User: An arginine on one strand of my target, a PLAT domain-containing protein, meets a cluster of aspartates in my starting nanobody's CDR3.
Target: MTEPLIPEPELPASANSSATTTRAGIGSYSIVVRTSAKPDAGTRANVFVQLTGADGQQTDKIRLKCSISHRQKFQAGHSDLFLLVDQVALADIKSVDIWHTKKDAQSWILHSVNVIEHENHMLFRFPCGKRLGGEPGEKTSHVRLEAQGAPLKVFKQYDFH
Starting binder: QVQLQESGGGLVQPGGSLRLSCAASGFTISNYVVGWVRQAPGEGREWVSAISGLIGLVYYADSVKGRFTIARDNVKNTLYLLMDSLKSDDTAVYYCARLNDFMFTFDDEDVYWGQGTQVTVSS

Backbone model:
Amino acid sequence: MTEPLIPEPELPASANSSATTTRAGIGSYSIVVRTSAKPDAGTRANVFVQLTGADGQQTDKIRLKCSISHRQKFQAGHSDLFLLVDQVALADIKSVDIWHTKKDAQSWILHSVNVIEHENHMLFRFPCGKRLGGEPGEKTSHVRLEAQGAPLKVFKQYDFH
Amino acid sequence: QVQLQESGGGLVQPGGSLRLSCAASGFTISNYVVGWVRQAPGEGREWVSAISGLIGLVYYADSVKGRFTIARDNVKNTLYLLMDSLKSDDTAVYYCARLNDFMFTFDDEDVYWGQGTQVTVSS
Repeated sequence: MTEPLIPEPELPASANSSATTTRAGIGSYSIVVRTSAKPDAGTRANVFVQLTGADGQQTDKIRLKCSISHRQKFQAGHSDLFLLVDQVALADIKSVDIWHTKKDAQSWILHSVNVIEHENHMLFRFPCGKRLGGEPGEKTSHVRLEAQGAPLKVFKQYDFH
Repeated sequence: QVQLQESGGGLVQPGGSLRLSCAASGFTISNYVVGWVRQAPGEGREWVSAISGLIGLVYYADSVKGRFTIARDNVKNTLYLLMDSLKSDDTAVYYCARLNDFMFTFDDEDVYWGQGTQVTVSS
């Protein structure tokens, strides 16, 4: 096996911010949530996720508060990046529950979810394409997404400039 | 207007090396997922590699791991594919693409494509 120009991702020594991804039984994840580019696809609703592994273990139900990629979350055509820490280490992620509350009476067109598991650097892909919420009488809009295809190995990228 | 223009293709012998370039305009490549797709004659398209500055991650197809390297130059707003140990099976048209995620679909209207550059590996 030849090494790529970009080094294999390192497992950090016990550093204060990222060390939790290396503890036995505890994992961390990056979640990319893509809102459809269709008109009026975005939402200002509170959005929540929960990951489920192949053995039935689940993360906490996590509110997606702070997008690393955009100041305003879930706008049409945007991908929002979130970090989940101090969660159970899921060996294989089979499904994602993602939902919002109807408190704001919002409709959201969710394109897809990508989940990156940090310890093993595996990418899991969850297509959607559905409109969530906006129907009369609906209180909560929820979907369970199943992983599509095999997970992909990814590598940590280092910029050369 | 989002535009992607590939260059650097050509004829090379097996075991040789080649560097493809993709000049991007209308967006900053470090803010997106950008990647390479190839299509051999009479075959379907294949995602070769992708890189995201947002997530700091790189993907390689199993068929090219250890031989190809994706890289970018943020000053020139240019994506590269460094291809080593080329084989006849690498013969294809190579396309640069901008993606909005790692779903790796071909029929997404938010994926922008270049016009392609031909790579031919032949003795």

Expert: That is target R34. Nearby, the binder's CDR2 covers target L81 and I116 and pairs backbones with a target loop at F155 and Q157. Structures and binding effects alike are computed here, not measured. Nanobody numbering is sequential, and each variant is compared with the best design so far, the parent sequence.

User: Binder N100 touches target R34 and S79, M103 rests on target S112, R125 and P127, and D110 forms a salt bridge with R34. Does N100D+M103F+D110N weaken the interaction?

Expert: Yes, it is predicted to weaken it. No reliable pose emerges. Removing the charge at 110 may cost that bridge, but no edit is isolated.

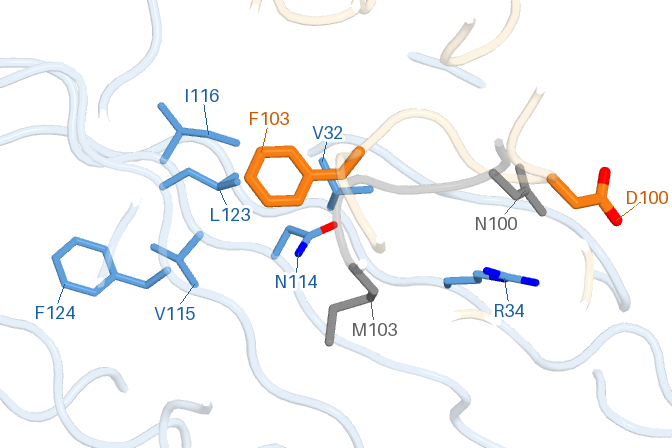
M103F and N100D are overlaid on the parent pose near target V32, R34 and L123, with old side chains gray, new ones orange and target residues blue. The close-ups each come from a single predicted structure, whose polar contacts are dashed; some don't hold up in repeat predictions, and the text doesn't count them.

User: Binder V58 pairs backbones with target F155, and F102's backbone bonds to target N114. Weaker or stronger: V58Y+N100I+F102P+D110W?

Expert: Much weaker, by prediction, and the binder's placement is uncertain. Proline lacks an amide hydrogen and restricts the backbone, so it may disrupt the N114 bond.

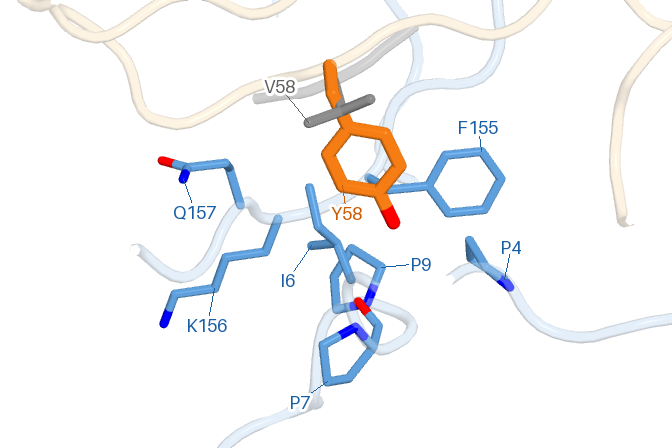
V58Y is overlaid on the parent pose near target F155 and Q157.

User: Binder D108 also bridges to target R34. Does N100S+M103R+D108Y make the binder stick better?

Expert: No, predicted binding is far worse, with no dependable pose. Removing an acid while adding a positive charge plausibly suits this arginine-bearing surface poorly.

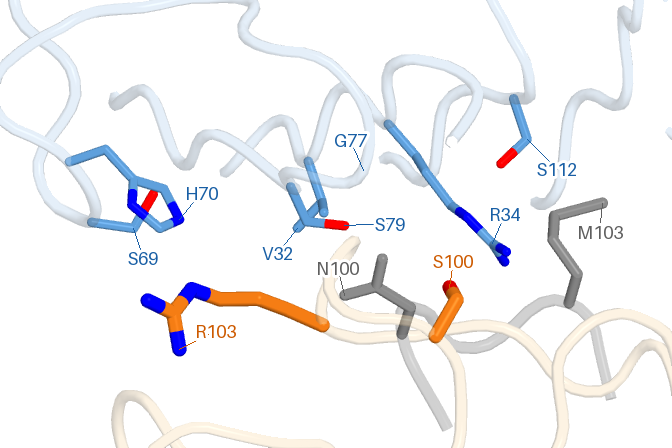
M103R and N100S are overlaid on the parent pose near target R34, S79 and S112.

User: Binder L54 grazes target S69 and L81, while I55 lies against target L81 and I116. Is L54V+I55L+M103H enhancing, neutral or detrimental?

Expert: Strongly detrimental in the prediction, which leaves the contacts unresolved. Histidine may be a poor substitute for flexible, nonpolar methionine, though the CDR2 edits could contribute.

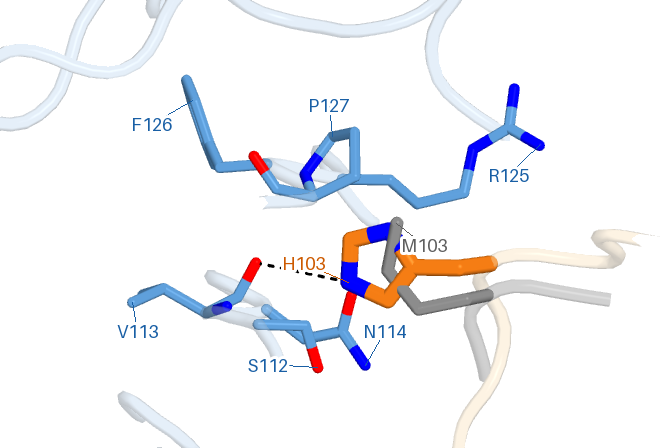
M103H is shown with target S112, R125 and P127.

User: Is V58T+M103E+D110Y, at positions facing target F155, P127 and R34 respectively, better, worse or the same?

Expert: Far worse, as modelled, without a trustworthy pose. Two nonpolar side chains become more polar and an R34 partner disappears, and any of these could matter.

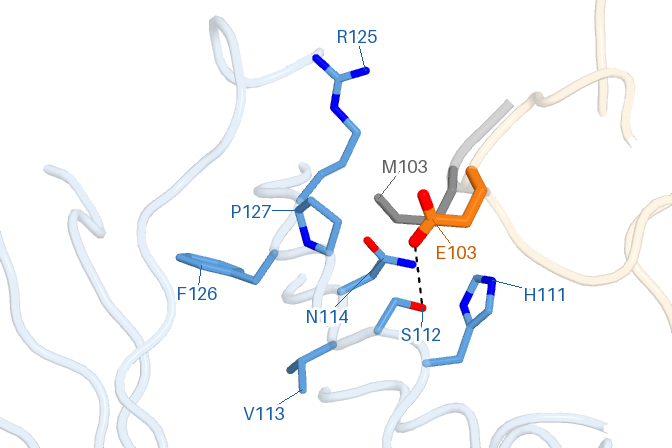
M103E is shown with target S112, N114 and R125.

User: Binder I51, G56 and V58 meet target Q157, and L57 sits on target I116 and V154. Does I51E+G56L+L57N+V58L weaken the interaction?

Expert: Yes, the predicted loss is large. The geometry is uncertain, but asparagine at 57 probably covers that hydrophobic patch less well than leucine.

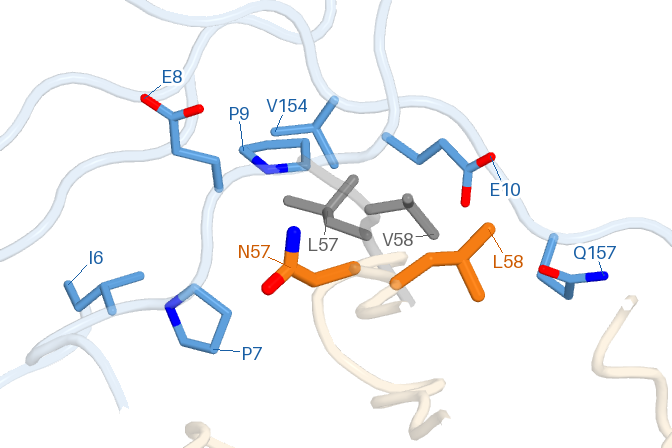
V58L and L57N are shown with target V154 and Q157.

User: Binder G56 bonds to target Q157 through its backbone, N100 and D108 contact target R34, and T105 has no steady partner. Weaker or stronger: G56R+N100Q+T105D+D108E?

Expert: Much stronger, by prediction. R56 keeps the backbone bond and adds a salt bridge to target D159. E108 still bridges to R34 and gains a hydrogen bond to target H111, Q100 rests on R34, and D105 remains free. Longer charged side chains seem to reach additional partners, although the credit cannot be divided. This becomes the parent sequence.

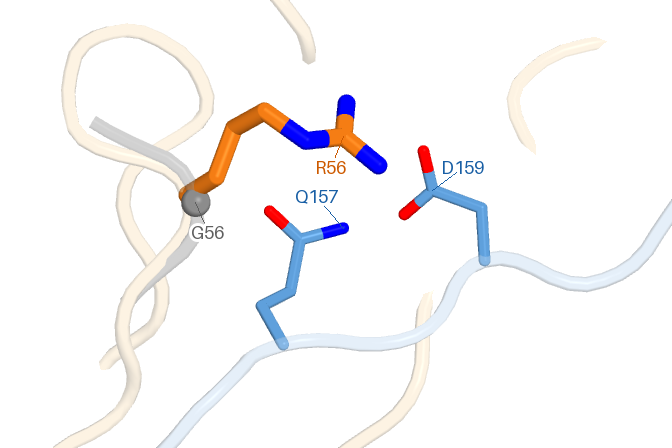
G56R is shown with target Q157 and D159.

User: Binder I55 covers target L81 and I116, V58 meets target F155 and Q157, and Y59 lies on target L152. Does I55L+V58I+Y59W improve binding?

Expert: Yes, predicted binding improves, and all three edits carry forward. L55 also reaches target V32, which binder L54 releases. I58 keeps the backbone pairing, and W59 stays on L152. The nonpolar surfaces may fit more closely, and the earlier loss involving I55L may reflect its companions or its parent sequence.

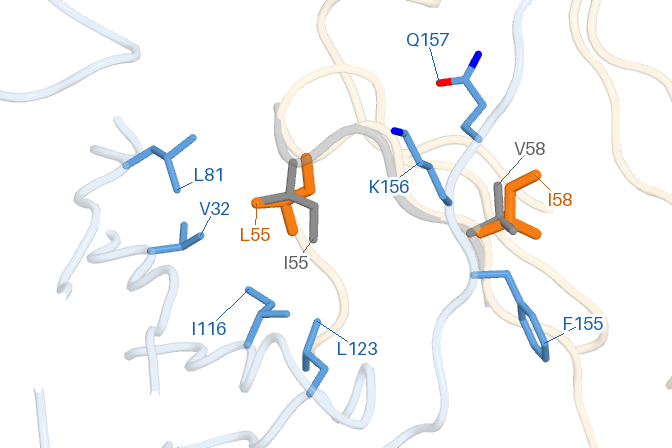
V58I and I55L are shown with target V32, L81 and F155.

User: Binder I29 and G53 have no steady contacts, while W59 touches target L152. How would you classify I29F+G53P+W59Y?

Expert: Strongly detrimental, as computed. Y59 still touches L152, but binder L55, R72 and D110 lose contacts with target V32, Q157 and R34 respectively. Proline replacing flexible glycine might distort CDR2, though contacts at the edited positions do not explain the loss.

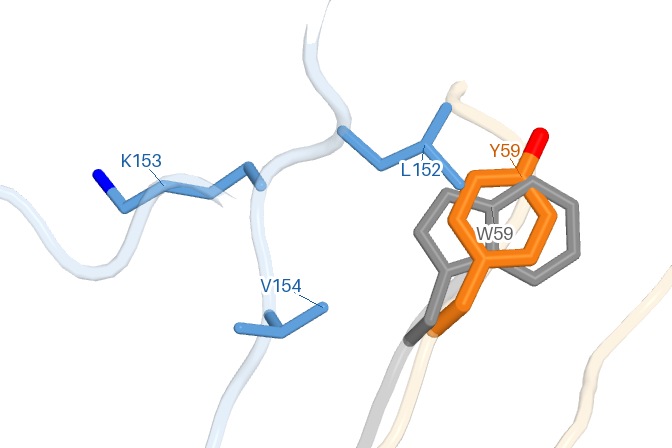
W59Y is shown with target L152, K153 and V154.

User: Binder S30 is free, L54 rests on target S69 and L81, and D110 bridges to target R34. Is S30N+L54I+D110Y better, worse or the same?

Expert: Better in the prediction, making it the parent sequence. None of the new residues holds a steady contact, but the pose shifts. Binder F102 leaves target L123 and gains V32 and S69, while binder D101 bonds to target S79. The benefit may come from this reseating, and the bridge from 110 appears dispensable here.

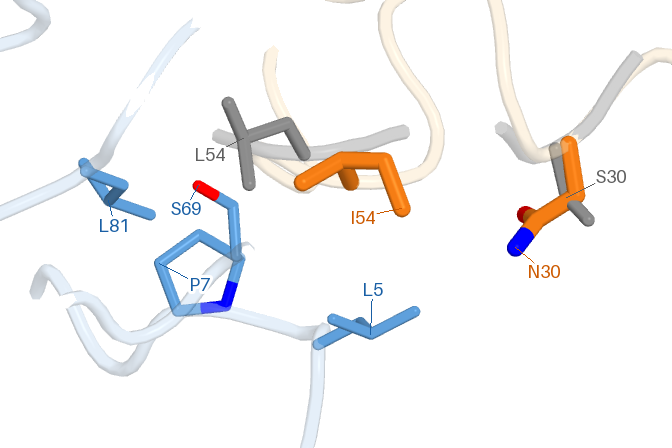
L54I and S30N are shown with target S69 and L81.

User: Binder R56 holds target Q157 and D159, L57 covers target I116 and V154, and D101 bonds to target S79. Does R56K+L57T+D101F weaken the interaction?

Expert: Yes, the modelled interaction weakens greatly. In a shifted pose, K56 has no steady partner, T57 only brushes target H121, and F101 lies on target S69 and L81. CDR2 probably loses its hold, despite keeping a positive charge.

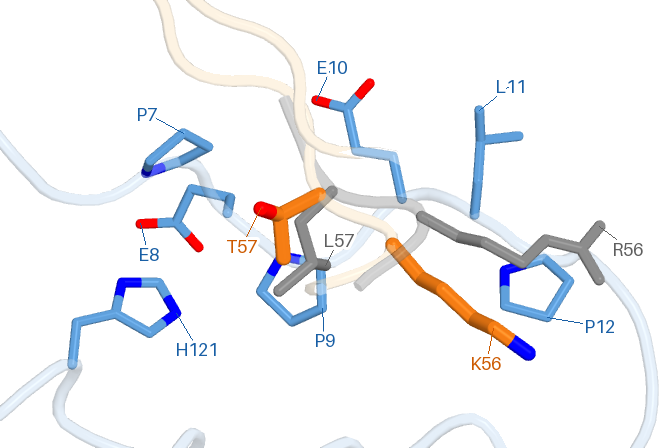
L57T and R56K are shown near target E8, E10 and H121, with the old binder overlaid on the new pose.

User: Binder N30 and I54 lack steady contacts, and L55 covers target L81 and I116. Weaker or stronger: N30S+I54L+L55I?

Expert: Far weaker, by prediction. I55 scarcely reaches that patch, and binder F106 loses target L152, although new salt bridges form elsewhere. Leucine's shape may suit position 55 better in this pose, but all three reversions occur together.

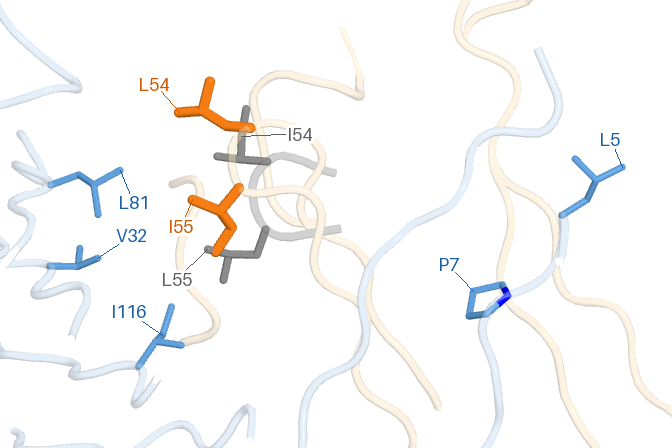
L55I and I54L are shown with target V32, L81 and I116.

User: Binder G53 and D107 graze target Q157 and Q148 respectively, and R56 bridges to target D159. Does G53Y+R56W+D107S make the binder stick better?

Expert: No, predicted binding is worse. W56 keeps the Q157 backbone bond and lies against D159, while Y53 and S107 add little contact. The added packing may not repay the lost salt bridge.

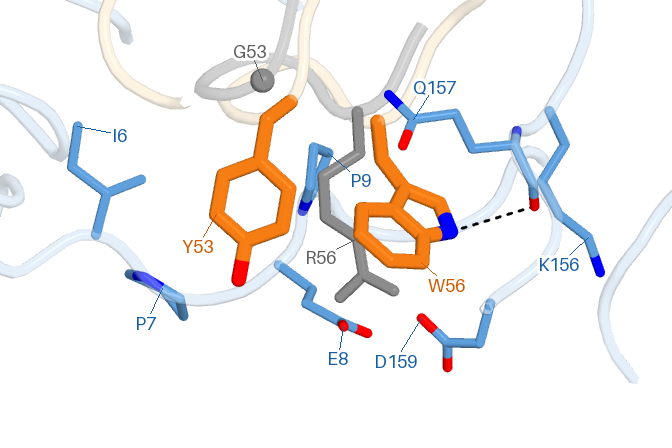
R56W and G53Y are shown with target Q157 and D159.

User: Binder L55, I58, F106 and E108 contact target L81, F155, L152 and R34 respectively. Is L55F+I58L+F106R+E108D enhancing, neutral or detrimental?

Expert: Strongly detrimental, as predicted, with no reliable placement. Crowding at 55, a charge beside L152 and a shorter acid are all possible causes.

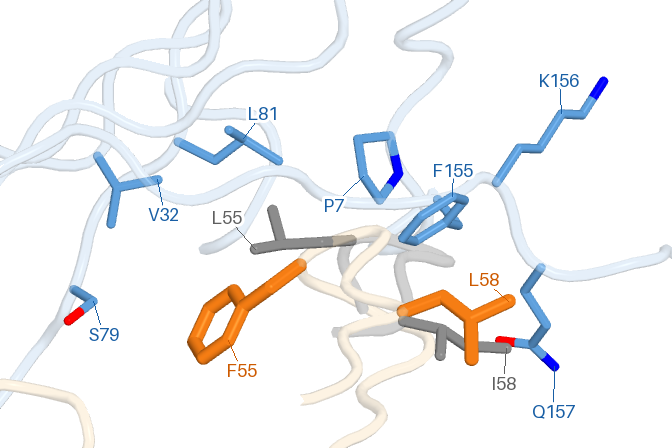
L55F and I58L are overlaid on the parent pose near target L81 and F155.

User: Binder F102 covers target V32, S69, S79 and L81, F104 touches target L123, and E108 pairs with target R34. Is F102M+F104D+E108W better, worse or the same?

Expert: Far worse in the prediction, and the pose is unresolved. Replacing both rings and the bridging acid probably undermines packing and charge pairing together.

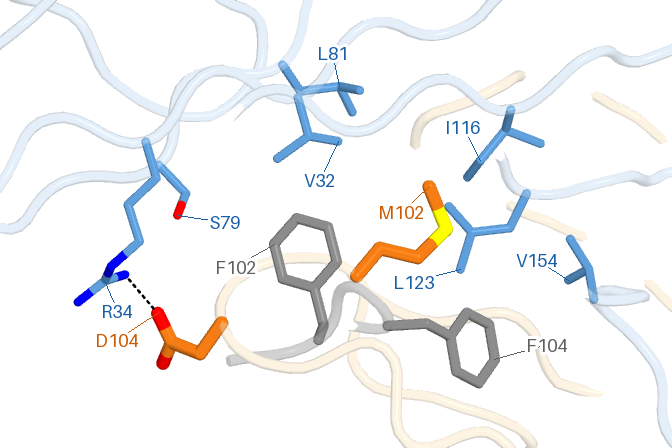
F102M and F104D are shown with target V32, L81 and L123.

User: Binder M103 now nestles among target V32, N114, I116 and L123, while binder I54 is free and R56 and E108 form salt bridges. Does I54M+R56W+M103F+E108Y weaken the interaction?

Expert: Yes, the predicted weakening is large. The pose shifts, M54 reaches target S69, F103 loses target I116, and binder W59 leaves target L152. Both bridges disappear, which plausibly contributes.

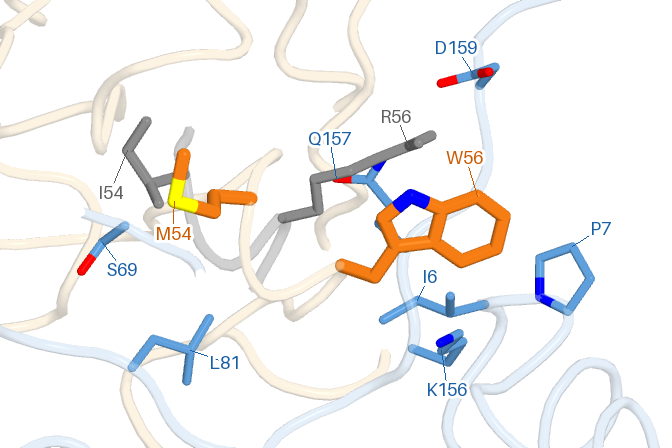
R56W and I54M are shown with target S69, K156 and Q157.

User: Which design is best overall?

Expert: The one carrying S30N+L54I+I55L+G56R+V58I+Y59W+N100Q+T105D+D108E+D110Y has a confidently modelled interface and is predicted to bind far better than the start.
Its sequence: QVQLQESGGGLVQPGGSLRLSCAASGFTINNYVVGWVRQAPGEGREWVSAISGILRLIWYADSVKGRFTIARDNVKNTLYLLMDSLKSDDTAVYYCARLQDFMFDFDEEYVYWGQGTQVTVSS

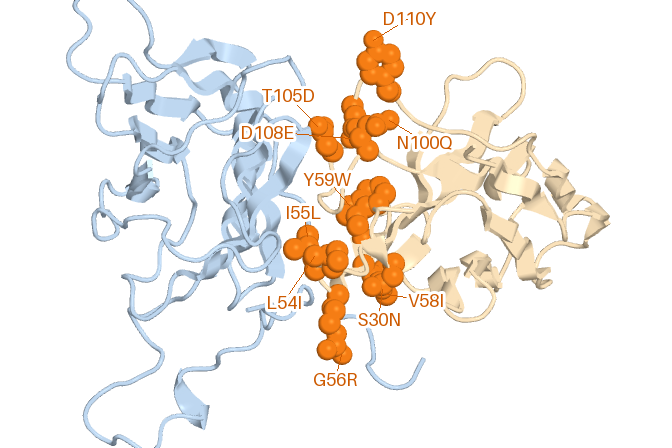
The final complex shows the target in pale blue, the binder in pale orange and side chains that differ from the start as orange spheres.

User: What does this target want from a binder?

Expert: The edits come in groups, so preferences at single positions are inferences. The predictions favor backbone pairing from binder 56 and 58 to target Q157 and F155, plus two long charged side chains: arginine at 56 for target D159 and glutamate at 108 for target R34.

They also favor nonpolar cover: leucines at binder 55 and 57 over target L81, I116 and V154, binder F102, M103 and F104 across target V32, L81 and L123, and aromatic rings at binder 59 and 106 against target L152.

They disfavor variants that put polar or charged residues at those nonpolar positions, aromatics in place of the two bridging residues, or proline at 53 or 102. Every variant replacing binder M103 is predicted to lose ground, so methionine is the safest choice there.